The target was a TssQ family T6SS-associated lipoprotein from Betaproteobacteria.

Target sequence: MTACATPIMRDAGLDRFALRKAEKDLSLGIRAYEDGDYRNSTRLLQSALAAELFLTSDKVAAHKYLAFMYCAQSREKACRDEFRKVLDLNPDFQLTPAESGHPSWGPVFKSLK

Starting nanobody, numbered sequentially along the chain like the target: QVQLVESGGGLVQAEGSLRLSCLVSGDIESFIIWGWYRQAPGKQREFVARILVAGHISYADSVRGRFTISKDNSKKTLYLQMGSLQPEDTAVYYCRLDDDGEYWGQGTQVTVSS

Co-folded model of the target and the binder:
């Protein structure tokens, strides 16, 4: 019986309307990923996670995009670890058909069951 | 300079539907978060739905499955399709867009009668 079983986060985090840093970092990290700027994308996605994203679906997105970049950079163990975090957060998570067919990360995700 | 104007609110019966619009006076694609919030009388303003870059969408648990957020860049408009409305959805609904700063609309009243 640790008290840690109860979520401590308030719904909107530290300040419901001013705490948009985590969500801004997430969105900017996704943009950097789309632009091919993996260094800044990784930094921003990690910052978003460290600022404690409010929604589980946002945490899943952050870990998913980290996995994509690690796999694209041939860092398979890191890629697999991030996908495992995705599945820990949402055991029913599935990649979209377009994502699942990608040769860099599709096989890695499928290997995790 | 950037102005957000909500419309589409009104009085609706429970289980009814409404579609809210938020017209953006500037370049809607220059933002990084597009969202809807609401504030019922005597309560804190709360998150309803948002779109992030690359189309990642998130919903508050209370509206998941009933509300749909979307945007149409050519019409410079953010939408909230609200279905299966209940009296507890009664609130002023605000659109909010973020870039370096944040921008809010004036709000549109949604009232759901039982």
């Amino acid at each position: 019986m640790t008290a840690c079983a109860t979520p401590i986060m308030r719904d909107a985090g530290l300040d419901r309307f001013a705490l948009r840093k985590a969500e801004k970092d997430l969105s900017l990290g996704i943009r950097a990923y789309e632009d091919g700027d993996y260094r800044n994308s990784t930094r921003l996605l990690q910052s978003a996670l460290a600022a404690e994203l409010f929604l589980t679906s946002d945490k899943v997105a952050a870990h998913k995009y980290l996995a994509f970049m690690y796999c694209a950079q041939s860092r398979e163990k890191a890629c697999r670890d991030e996908f495992r975090k995705v599945l820990d957060l949402n055991p029913d998570f599935q990649l979209t058909p377009a994502e699942s067919g990608h040769p860099s990360w599709g096989p890695v995700f499928k290997s995790l069951k | 300079q950037v102005q957000l104007v909500e419309s589409g609110g009104g009085l609706v019966q429970a289980e009814g539907s409404l579609r809210l619009s938020c017209l953006v006076s500037g370049d809607i694609e220059s933002f990084i978060i597009w969202g809807w919030y609401r504030q019922a009388p005597g309560k804190q303003r709360e998150f309803v739905a948002r779109i992030l870059v690359a189309g990642h969408i998130s919903y508050a648990d209370s509206v998941r499955g009933r509300f749909t957020i979307s945007k149409d860049n050519s019409k410079k408009t953010l939408y909230l399709q609200m279905g299966s409305l209940q009296p507890e959805d009664t609130a002023v609904y605000y659109c909010r867009l973020d870039d370096d700063g944040e921008y809010w609309g004036q709000g549109t009243q949604v009232t759901v009668s039982s």

All structures and binding effects described here were predicted by computation, not measured.

The I28T+L52W mutant was predicted to strongly destabilize the complex. In the binder, Ile28 of CDR1 had made no steady contact, while Leu52 of CDR2 had rested against the target's helical Leu26 and Ser27. No reliable pose emerged. Tryptophan may have been too bulky there, though the threonine could also have contributed.

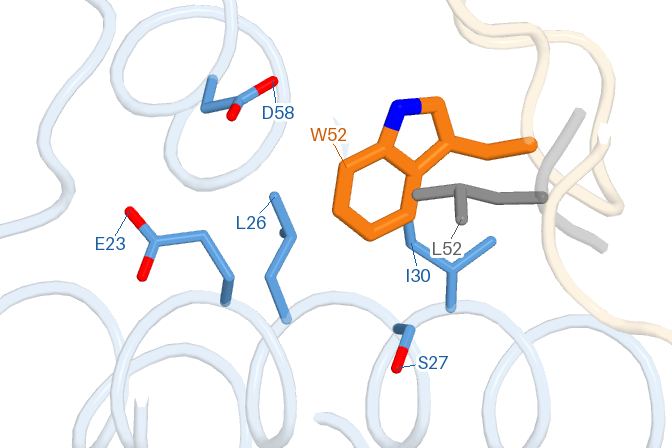
L52W near target Leu26 and Ser27, with the old side chain gray, the new one orange and target residues blue. In every panel, a dashed line is a polar contact in that particular model; some don't hold up in repeat predictions, and the text doesn't count them.

F31Y+D98R was also predicted to destabilize the complex sharply. Binder Phe31 in CDR1 had made a backbone hydrogen bond to target Arg31, and Asp98 in CDR3 a salt bridge with target Lys24. The mutant could not be placed with confidence, plausibly because arginine turned that attraction into repulsion.

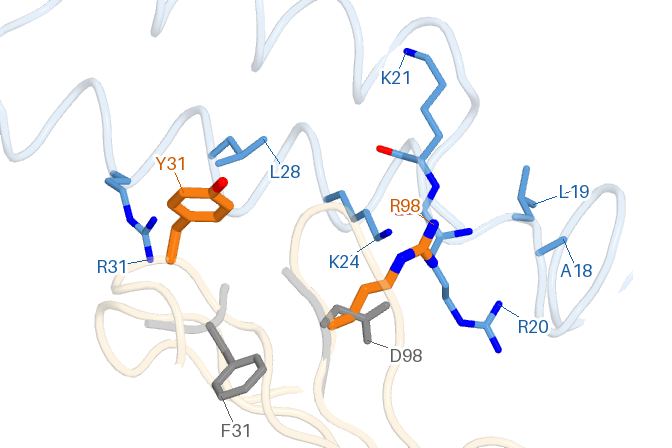
F31Y+D98R laid onto the earlier pose, near target Lys24 and Arg31.

R96I left predicted stability about unchanged, so the starting design remained the running best. Binder Arg96 in CDR3 had lain against the like-charged target Arg20, whereas isoleucine found no lasting contact. The pose shifted and binder Asp100 lost its backbone hydrogen bond to target Lys24, perhaps offsetting any relief from repulsion.

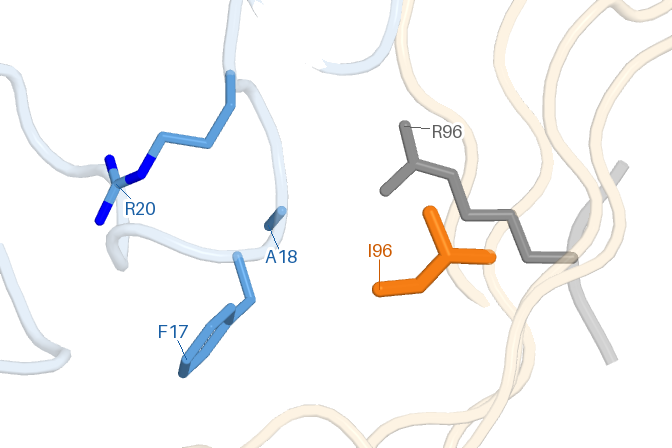
R96I beside target Phe17, Ala18 and Arg20.

On its own, S58T was predicted to destabilize the complex. Binder Ser58 in CDR2 had hydrogen-bonded to target Ser57 and Asp58. Threonine kept a hydroxyl but gave no dependable pose, suggesting little room for its extra methyl group.

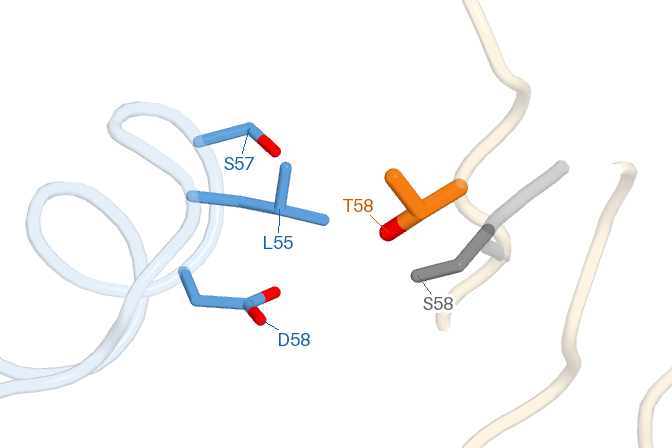
S58T beside target Leu55, Ser57 and Asp58.

Destabilization was likewise predicted for F31I+S58D, whose placement was uncertain. Isoleucine could in principle have kept binder Phe31's backbone bond to target Arg31. The aspartate was the likelier problem, since it replaced a hydrogen-bond donor with a negative charge facing target Asp58.

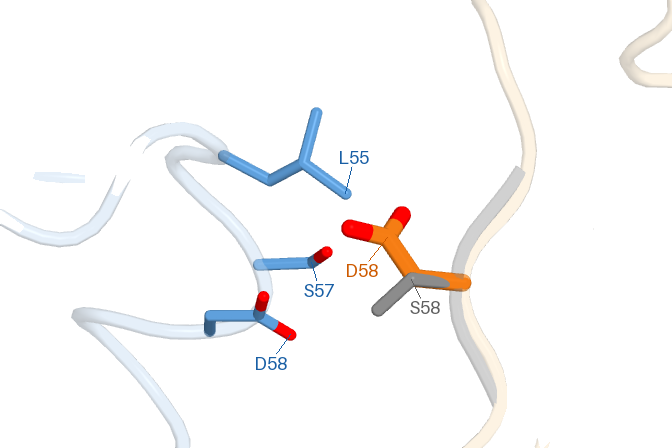
S58D laid onto the earlier pose, near target Ser57 and Asp58.

L52A was predicted to destabilize the complex, and no convincing pose was found. Alanine was probably too short to cover target Leu26 and Ser27 as the binder's leucine had done.

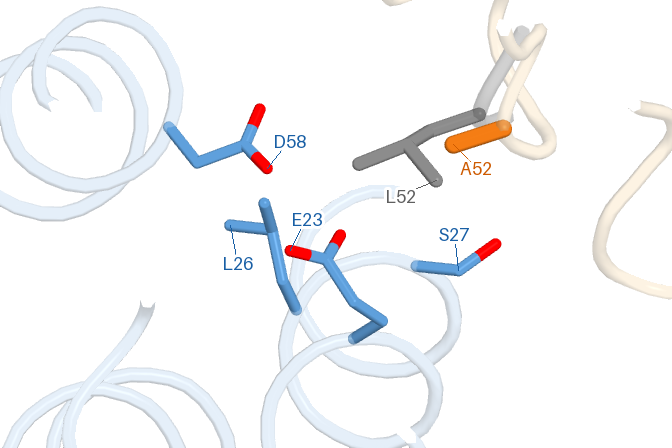
L52A facing target Glu23, Leu26 and Ser27.

For F31L+V53Y, the prediction was a large destabilization. Binder Val53 in CDR2 had nestled against target Ser27 and Arg31, with a backbone hydrogen bond to the serine, and binder Phe31 had bonded to the same arginine. Tyrosine may have crowded this spot, but without a trustworthy pose neither substitution could be singled out.

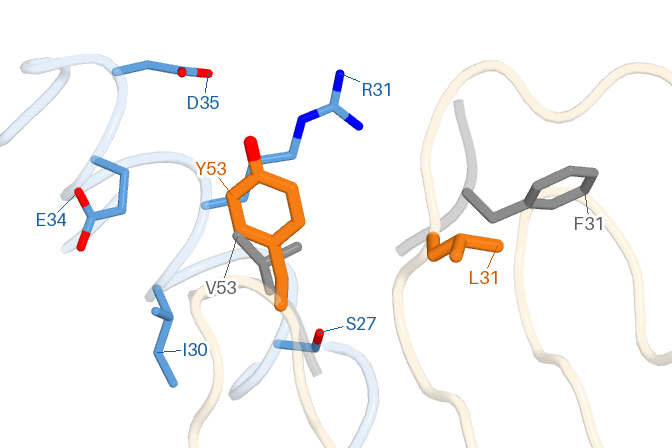
F31L+V53Y near target Ser27, Arg31 and Glu34.

L52F+V53D was predicted to stabilize the complex and became the running best. Binder Phe52 kept the leucine's contacts with target Leu26 and Ser27, while Asp53 gave up the valine's hold on Ser27 and formed a salt bridge with target Arg31. As the pose shifted, binder Ala54 reached target Ile30, and binder Arg50 left target Glu23 to pair with target Asp58. Both the broader ring and the complementary charge may have helped.

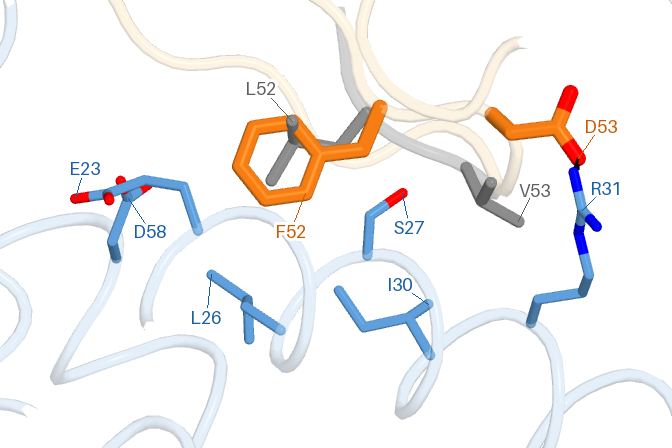
L52F+V53D beside target Leu26, Ser27 and Arg31.

Built on that design, R50K+S58N was predicted to destabilize the complex severely. Both CDR2 residues had engaged target Asp58, the arginine through a salt bridge and the serine through a hydrogen bond. No reliable pose remained. Lysine preserved the charge, so suspicion fell more on asparagine outgrowing the serine's site.

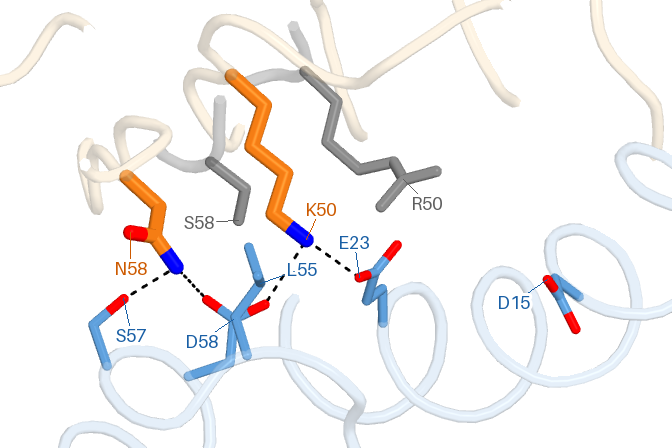
R50K+S58N near target Glu23, Ser57 and Asp58.

A54D+D100N was predicted to be strongly destabilizing, with no settled pose. Binder Ala54 had touched target Ile30, and Asp100 in CDR3 had made a backbone hydrogen bond to target Lys24. A carboxylate against isoleucine could have been costly, as could removing a negative charge near lysine.

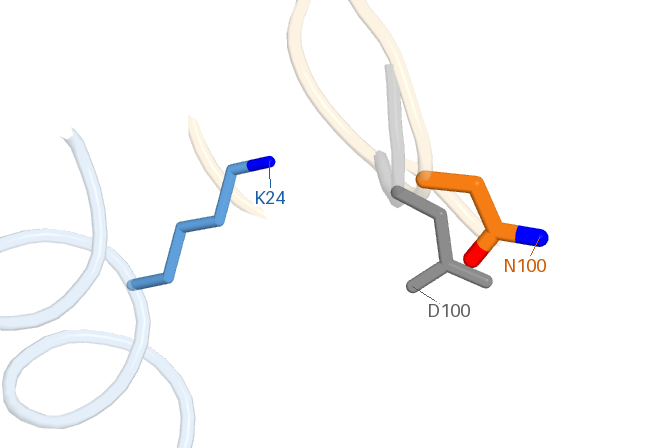
D100N laid onto the earlier pose, near target Lys24.

H56I+I57T was predicted to destabilize the complex greatly and also gave no credible pose. In CDR2, binder His56 had lain against target Ile30 and Ala61 while hydrogen-bonding to target Asp58, whereas binder Ile57 had no steady partner. An isoleucine side chain could not supply the histidine's bond, making that the more likely cause.

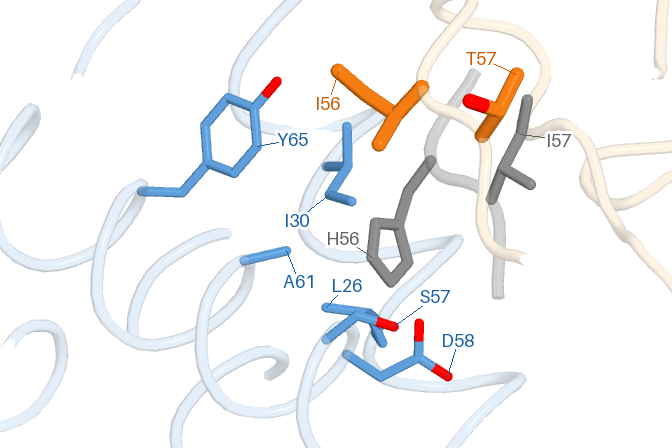
H56I+I57T near target Ile30, Asp58 and Ala61.

S58W alone brought a large predicted destabilization and left the pose unresolved. It replaced the binder hydroxyl bonded to target Asp58 with a bulky indole. Together with the threonine, aspartate and asparagine mutants, it suggested a tight site suited to serine.

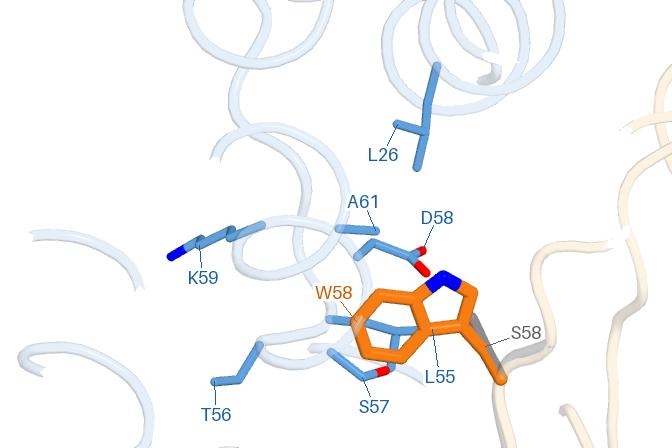
S58W laid onto the earlier pose, near target Leu55, Ser57 and Asp58.

R50K+D99N was predicted to stabilize the complex, and both substitutions entered the running best. Binder Lys50 kept the salt bridge with target Asp58. In CDR3, Asp99 had made a backbone hydrogen bond to target Lys24, but Asn99 only grazed target Leu19. In the shifted pose, binder Asp53 gained a backbone bond to target Arg31, and binder Ser58 regained its bond to target Ser57. Binder Ile32 lost contact with target Leu28, and binder Asp100 with target Lys24.

Better seating of CDR2 may have outweighed these losses, though neither substitution could take sole credit. Lysine's acceptance here also pointed to asparagine as the trouble in R50K+S58N.

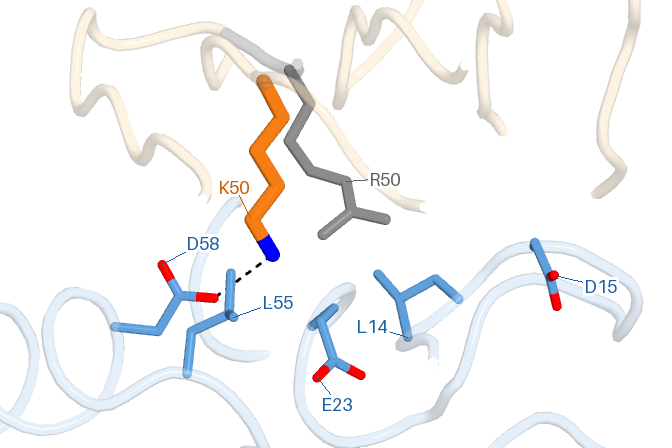
R50K near target Glu23, Leu55 and Asp58.

F52Y was predicted to stabilize the complex further and became the running best. The binder's ring still covered target Leu26 and Ser27, but now also met target Glu23 and Asp58 and hydrogen-bonded to the latter. The pose adjusted, and binder His56 gained a bond to the backbone of target Ser57. Tyrosine seemed to suit this site by covering a nonpolar patch while offering a hydroxyl to the acid at its edge.

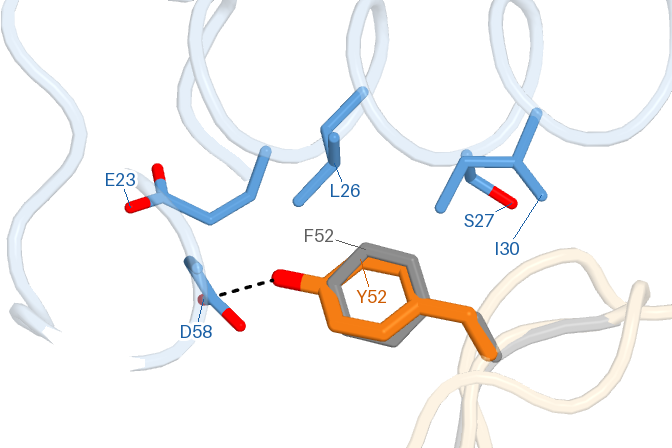
F52Y among target Glu23, Leu26, Ser27 and Asp58.

With K50Y+R96W, the complex was predicted to be far less stable. Binder Tyr50 touched target Leu55 and hydrogen-bonded to target Asp58, but the lysine's salt bridge was gone. Binder Arg96 had by now come to lie against target Phe17 and bond to its backbone, and tryptophan kept neither contact. The pose moved, separating binder Trp104 from target Phe17 and breaking binder His56's bond to target Ser57. Losses at either site could have explained the result.

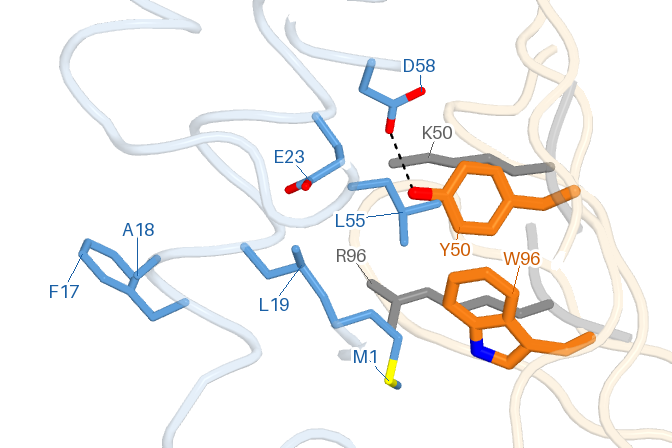
K50Y+R96W near target Phe17, Leu55 and Asp58.

Y52F+I57L was predicted to destabilize the complex heavily. Binder Phe52 retained only target Leu26 and Ser27, losing Glu23 and the hydrogen bond to Asp58. Binder Leu57, like the isoleucine before it, merely brushed target Ser57. The pose shifted, again costing binder His56 its bond to target Ser57 and binder Trp104 its contact with target Phe17. The missing hydroxyl was the likeliest cause, although the leucine may have added to it.

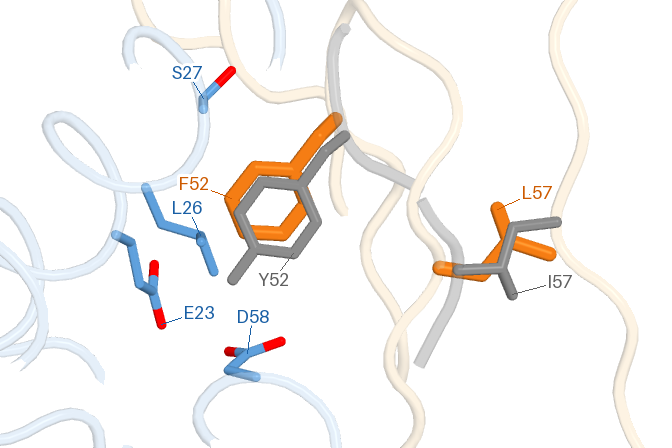
Y52F+I57L with target Glu23, Leu26, Ser27 and Asp58.

The best design overall carried R50K+L52Y+V53D+D99N. It had a confidently modelled interface and was predicted to form a much more stable complex than the starting nanobody.

Final sequence: QVQLVESGGGLVQAEGSLRLSCLVSGDIESFIIWGWYRQAPGKQREFVAKIYDAGHISYADSVRGRFTISKDNSKKTLYLQMGSLQPEDTAVYYCRLDNDGEYWGQGTQVTVSS

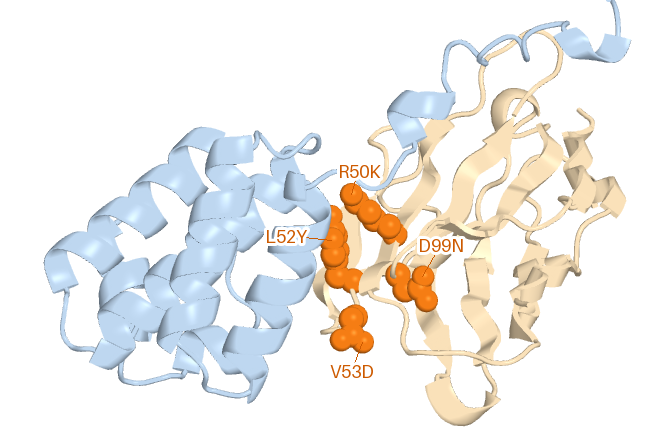
The whole final complex, with the target pale blue, the binder pale orange and side chains that differ from the start as orange spheres.

Above all, the predictions favored a CDR2 that surrounded target Asp58 with a positive charge and hydrogen-bond donors. The binder supplied these through Lys50, Tyr52, His56 and Ser58. Tyrosine at 52, which also covered target Leu26 and Ser27, was the best-supported gain, and serine at 58 outperformed every replacement tried. Beside them, the favored design placed an acid at binder position 53 against target Arg31 and a small nonpolar residue at 54 against target Ile30.

Around that core, binder Ile32 and Ile33 in CDR1 lay along the target helix from Glu23 to Ser27, and framework Phe47 met target Leu55. Target Phe17 was enclosed by binder Tyr37, Arg45, Arg96 and Trp104. Most of these outer positions were never varied, so their importance rested on the modelled structure alone.

The predictions argued against enlarging binder Ser58 or shrinking position 52 to alanine. Less certainly, since the evidence came from paired substitutions, they also disfavored tryptophan at binder position 52, tyrosine at 53, an acid at 54, arginine at 98, and the loss of the positive charges at 50 and 96 or of the polar ring at 56.